# Designing a minibinder for a DUF427 domain

The binder covers a surface of strands, loops and short helical stretches on a DUF427 domain-containing protein from Pseudomonadota. Aromatic side chains lie there alongside charged ones, facing helices 1 and 3 of the 82-residue minibinder.

Target sequence: MTHTAIWHGKVIAASDRTLEVGGYVYFPRESVQMELLTASARTADDLKCPHGVRFYDLADGGAVSKRAAWSYEAPQPAMKPVDHWIGFWEDVEIK

Starting binder: SYEEARAALDAAKDFIEIVAEMVKELLEKDPSAKPLEDELNALIAEYKKINGGPLIADEITKLDQKVAGLHPKVAKRKSDLQ

This is the structural model for those sequences.
Amino acid sequence: MTHTAIWHGKVIAASDRTLEVGGYVYFPRESVQMELLTASARTADDLKCPHGVRFYDLADGGAVSKRAAWSYEAPQPAMKPVDHWIGFWEDVEIK
Amino acid sequence: SYEEARAALDAAKDFIEIVAEMVKELLEKDPSAKPLEDELNALIAEYKKINGGPLIADEITKLDQKVAGLHPKVAKRKSDLQ
């Protein structure tokens, strides 16, 4: 599938190899401007996820969107297709 | 196999239960999160339908994937309250 992720008017990910899983679009990690992502502080709720979820904050030029991205980094079989891929939400627009 | 499908469905159920407790805790502090409870209840209904009939692996996988999609929304809303 082909998608673009846009945050505050900036393209932060673009790929023709996206997957839609569980109602979200996931981008291959190599298609994402990872320098804009910083791992969020992990919570007890995050640690309970059987797929090893990791949240990321988006930041660029003073703008910040906390926990606006996530990735499954120890997925069980159901989420293996998007292992270490990036999902976006909040103020990130998916086209 | 039936045993693999049963184990996968039980895992999805356990994940639903994790998210259900998170939703309960969230709603105690933020009633505006009610739409997330509606999403959870739809997944519980889907679980019951799958569990009450022949176990179909693709349906079980899609259920788990939908729960995985709900979890980050609930986790983020809970995190925002701190």

All structures and binding changes here come from a prediction model's assessment of each interface, not from experiment. Mutations are in the binder, and each variant is compared with its parent, the best design so far.

## Along helix 3

What does A68F/K78Y do to predicted binding?

Result: It becomes far weaker, and the model cannot place the binder reliably. In the parent, A68 touches target M79 and hydrogen-bonds through its backbone to target Y72, while K78 forms a salt bridge with target D45. Crowding or lost charge could be responsible.

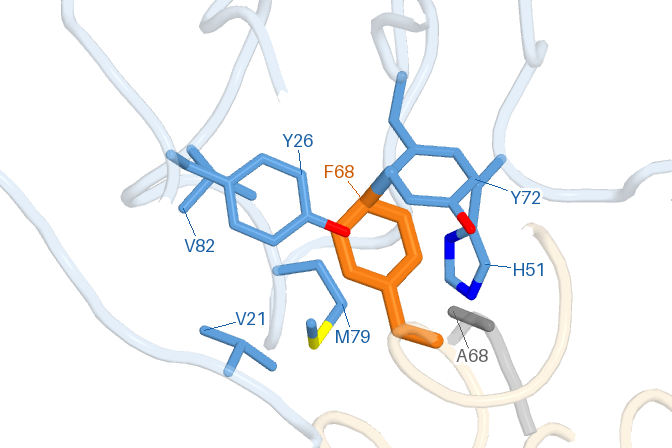
A68F near target Y72 and M79, with the old side chain gray, the new one orange and target residues blue. In every panel, a dashed line is a polar contact in that particular model; the text goes by what most predictions agree on, which may be fewer bonds.

How does K66R/A75R fare?

Result: It greatly underperforms in silico, with no dependable binding mode. Binder K66 only grazes target G22, whereas A75 rests against target F55, where a long, charged arginine may not fit.

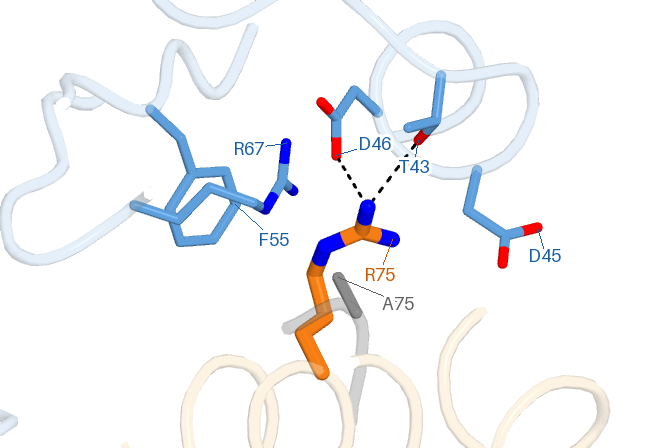
A75R near target D45, F55 and R67.

What follows from D58T/S79A?

Result: The variant is a better predicted binder and becomes the parent. Position 58 has no lasting target contact either way, and alanine 79 meets target R67 as serine did. Alanine's preference for helices may help, but the contacts do not explain the gain.

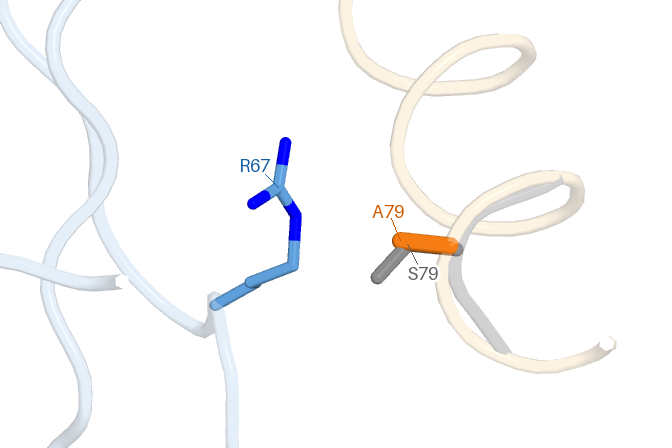
S79A beside target R67.

How does A68Q/K78N compare?

Result: The calculation strongly disfavors it and finds no convincing pose. Glutamine enlarges the alanine beside target M79, and neutral asparagine cannot keep the salt bridge to target D45. Either could be costly.

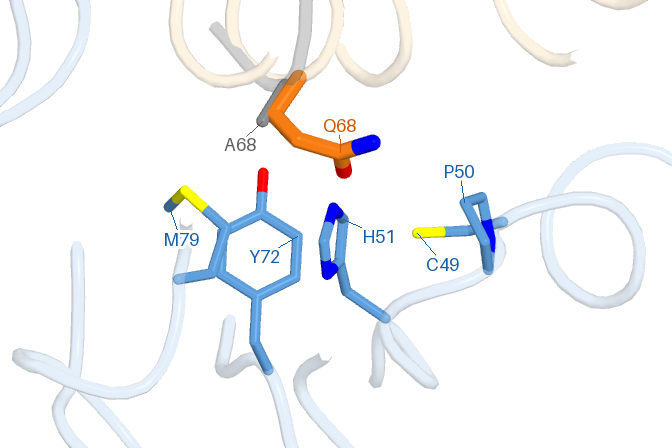
A68Q near target H51, Y72 and M79.

## Across helices 1 and 3

What happens with F15M/E25K in helix 1?

Result: Predicted binding is much weaker. F15 lies against target P50 and H51; methionine touches C49 and P50 instead. K25 removes a like-charge pairing with target D45 but finds no stable partner, and binder H71 and K78 each lose a contact with D45. The aromatic ring may help seat the binder.

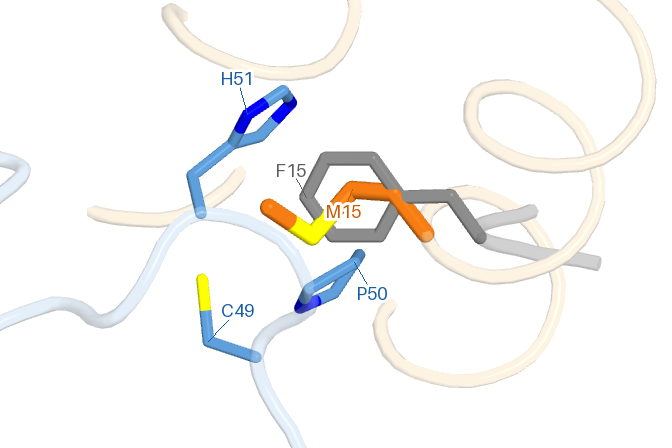
F15M beside target C49, P50 and H51.

What is the effect of P72K/A79I in helix 3?

Result: This is a far poorer predicted binder. Lysine keeps proline's contacts with target F55 and W70 and adds Y24 and W89, while I79 still meets target R67. Binder Q65 and A68 lose contacts. Burying a charge among aromatic rings may outweigh the extra packing.

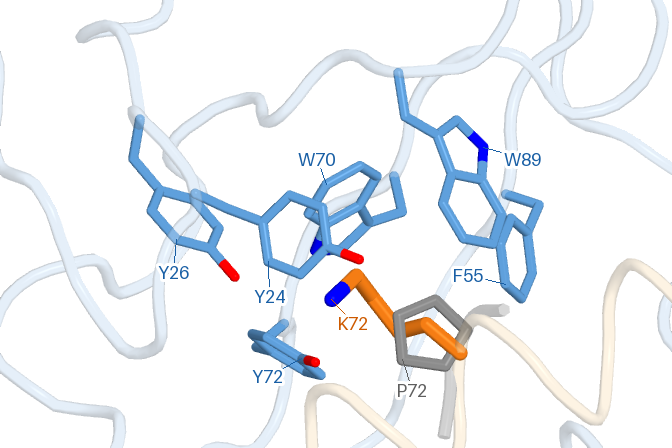
P72K among target Y24, F55, W70 and W89.

How does M22R/K73W, spanning both helices, perform?

Result: It underperforms badly in silico, leaving the pose uncertain. The parent's M22 touches target D45, and its K73 lies against target Y24 and W89. Although arginine could suit an aspartate, either larger side chain may be hard to accommodate.

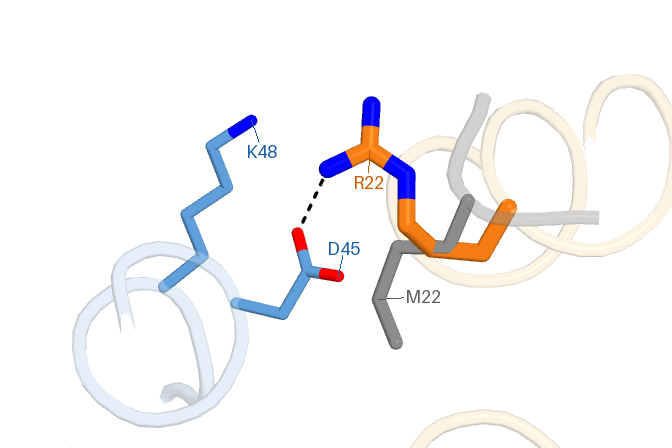
M22R near target D45 and K48.

What does the calculation make of D64A/P72K?

Result: It is heavily disfavored, with no reliable placement. Alanine cannot make D64's hydrogen bond to target H51, and lysine again replaces the proline facing target F55 and W70. Its recurrence casts suspicion on P72K without isolating it.

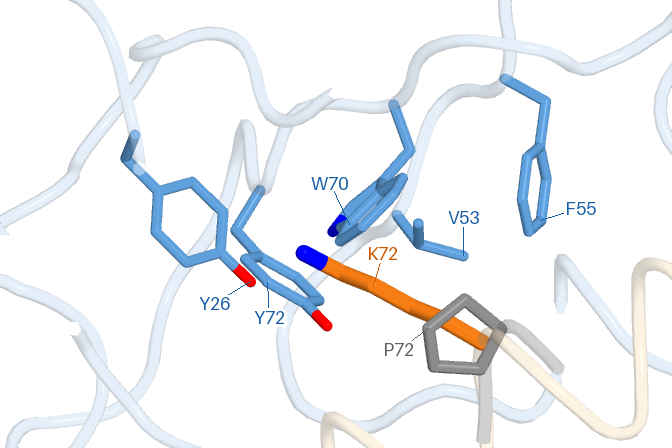
P72K near target F55, W70 and Y72, with the variant laid onto the parent's pose.

How does Q65L/A75Y affect the design?

Result: Predicted binding weakens sharply, and no trustworthy complex emerges. Q65 touches target V21, A78 and M79 and hydrogen-bonds to the A78 backbone, which leucine's side chain cannot do. Tyrosine, like arginine earlier, may overfill position 75 beside target F55.

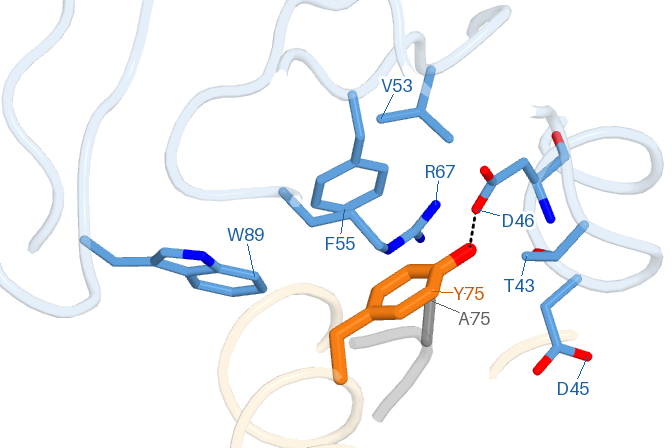
A75Y near target F55, R67 and W89.

What about A11K alone, in helix 1?

Result: Predicted binding is essentially unchanged, so the parent stays. Alanine has no persistent target contact, while lysine hydrogen-bonds to target Q76. Such a peripheral bond probably gains little over bonding to water.

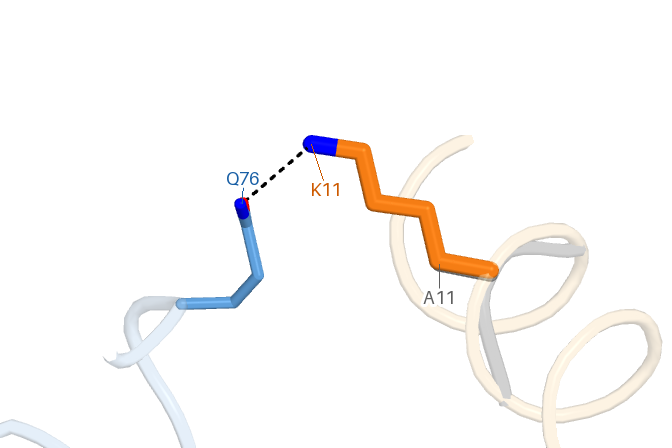
A11K beside target Q76.

## The target-facing side of helix 3

How does A68L/K76S rank?

Result: It is a much poorer predicted binder, without a credible pose. Serine is probably too short to reproduce K76's contacts with target R67, W89 and E90. Leucine is another enlargement of A68 beside target M79, so space there may be tight.

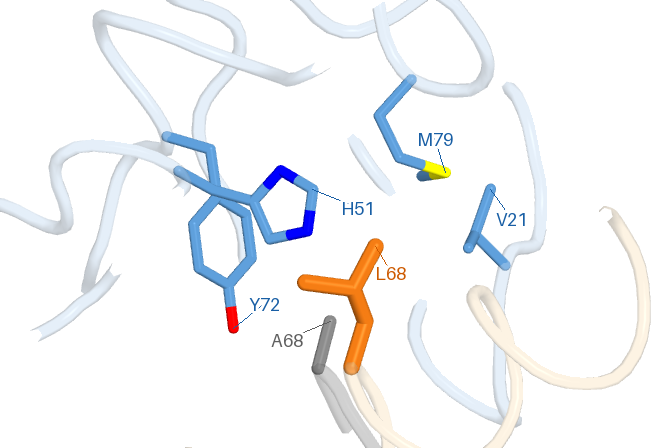
A68L near target V21, Y72 and M79.

What changes with H71F/K78R?

Result: The variant outperforms its parent in silico and replaces it. Phenylalanine gives up histidine's hydrogen bond to the target D45 backbone, keeps contact with C49 and adds V53. R78 preserves the salt bridge to target D45. Binder A68 gains packing against target Y72, and binder E25 no longer sits near D45. Better nonpolar packing with the charge retained is plausible, though neither mutation is tested alone.

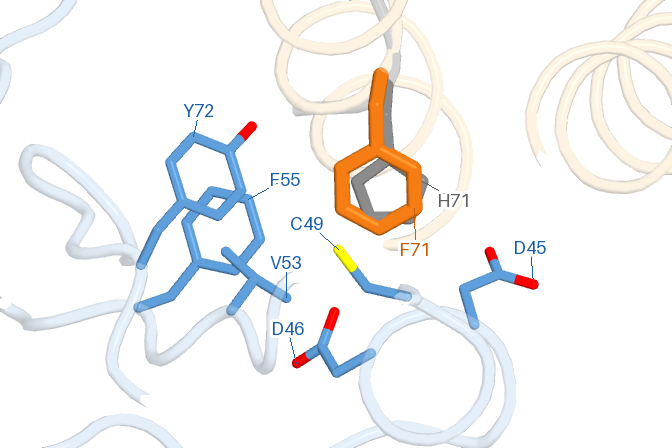
H71F among target D45, C49 and V53.

Where does K73L/K76A leave predicted binding?

Result: It stays about level, and the parent is kept. L73 lies against target Y24 and W89, where lysine only brushed Y24. Alanine 76 keeps target W89 but loses R67. The changes may offset each other, or neither may matter much.

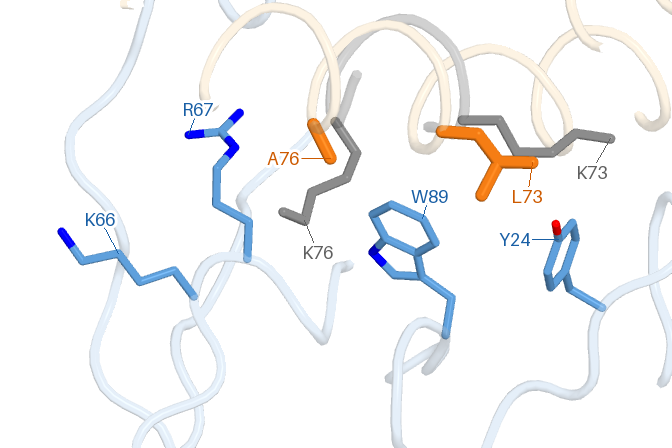
K73L/K76A near target Y24, R67 and W89.

What does P72L do by itself?

Result: The calculation favors it, and it is carried forward. Leucine retains target F55 and W70 and reaches W89, probably filling this aromatic pocket better than proline, without lysine's charge. Binder F71 gains contact with target K48, although R78 now approaches that like charge. Binder Q65 loses packing against target A78, and A68 loses target Y72.

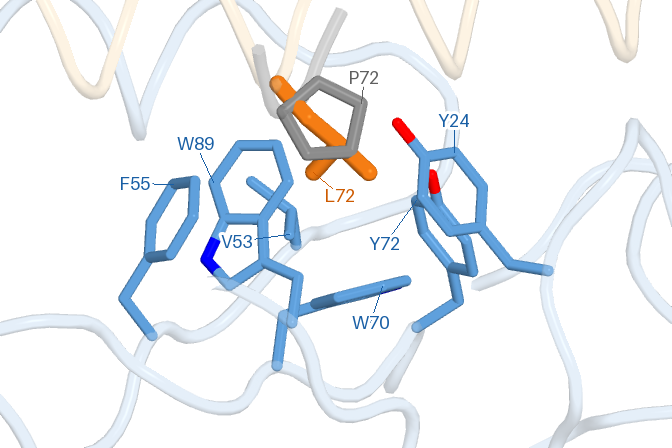
P72L among target F55, W70 and W89.

How does K73H/A79L compare?

Result: The calculation finds little difference, so neither mutation is kept. Histidine retains target W89 and hydrogen-bonds to Y24, while L79 still touches target R67. Binder K76 trades packing on target R67 for a salt bridge with E90, and A75 loses target F55. Gains and losses may cancel.

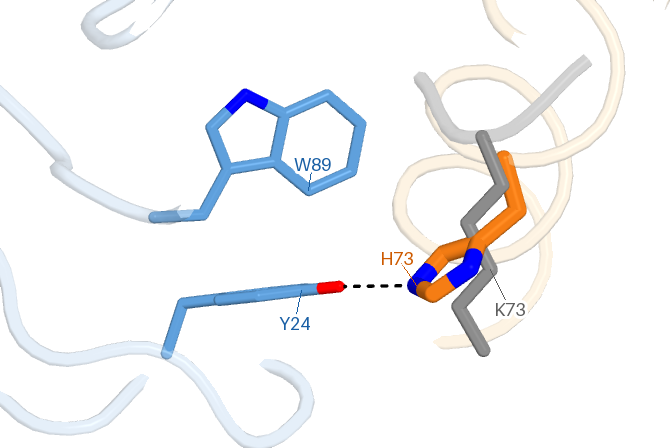
K73H beside target Y24 and W89.

What is the effect of Q65K?

Result: It performs on a par with the parent in silico and is not adopted. Lysine loses glutamine's hydrogen bond to the target A78 backbone, keeps V21 and M79, and adds G22. That bond therefore seems dispensable when a long side chain maintains the packing.

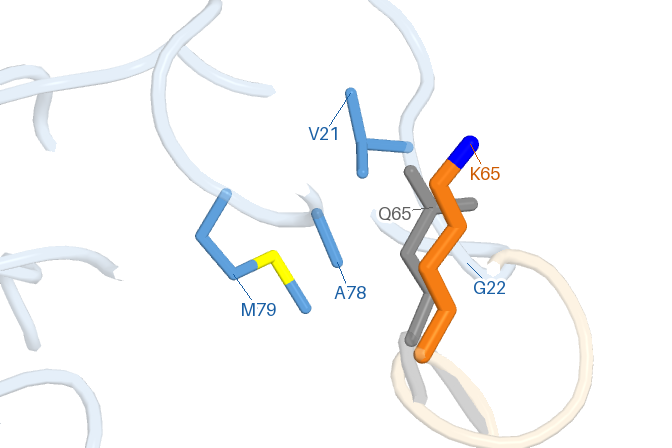
Q65K near target V21, G22, A78 and M79.

How does D64H fare?

Result: Predicted binding holds roughly steady, and D64 stays. Histidine preserves the hydrogen bond to target H51 and the contact with A78, and also packs against H51, while binder T61 loses target A78. A negative charge appears unnecessary here.

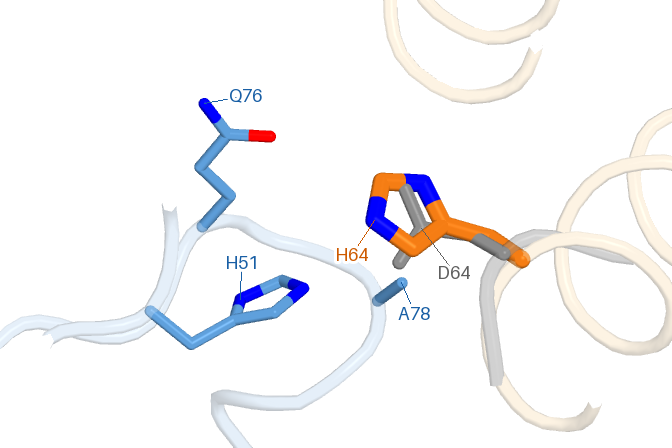
D64H beside target H51 and A78.

What comes of L72Y/K76R?

Result: Predicted binding is weaker, so the parent stands. Tyrosine keeps leucine's contacts with target F55, W70 and W89 and hydrogen-bonds to the R67 backbone. Arginine bonds to the backbone of target K66 and R67 and keeps W89, but loses packing against R67 and E90. The new bonds may not repay the cost of burying polar groups.

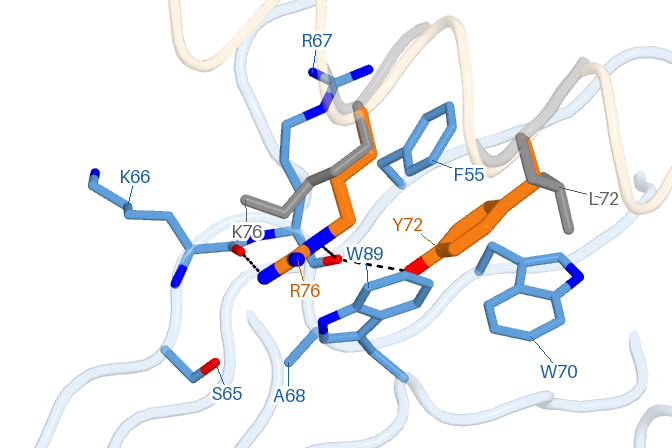
L72Y/K76R near target F55, K66, R67, W70 and W89.

## The whole interface

The best design carries D58T/H71F/P72L/K78R/S79A. It is a far better predicted binder than the start, with a confidently modelled interface.

Final binder: SYEEARAALDAAKDFIEIVAEMVKELLEKDPSAKPLEDELNALIAEYKKINGGPLIATEITKLDQKVAGLFLKVAKRRADLQ

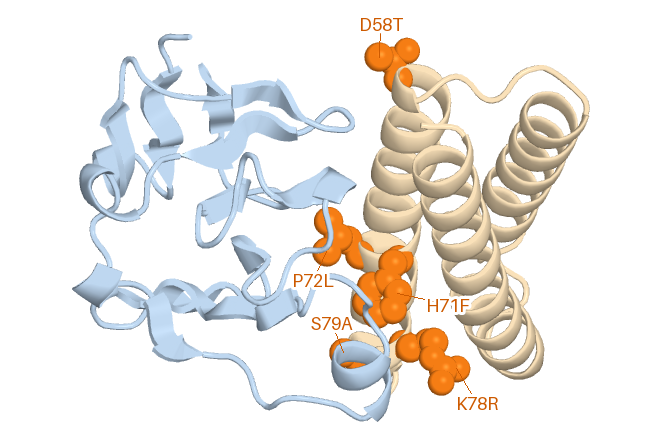
The final complex, with the target pale blue, the binder pale orange and side chains that differ from the start as orange spheres.

The predictions favor a nonpolar center on helix 3: leucine at binder position 72 against target F55, W70 and W89, and phenylalanine at 71 against target K48 and C49. Around it, they favor a positive side chain at 78 for target D45, a hydrogen-bonding one at 64 for target H51, and a long one at 65 over target V21 and M79. In helix 1, they support keeping F15 against target P50 and H51, and M22 beside target D45. Binder positions 11, 73 and 79 appear more permissive.

The calculations disfavor variants that enlarge binder A68 or A75, put lysine or tyrosine at 72, or neutralize 78. Each warning rests on paired mutations, so individual blame remains uncertain. Across the variants, a well-fitting nonpolar side chain does more for predicted binding than an extra hydrogen bond.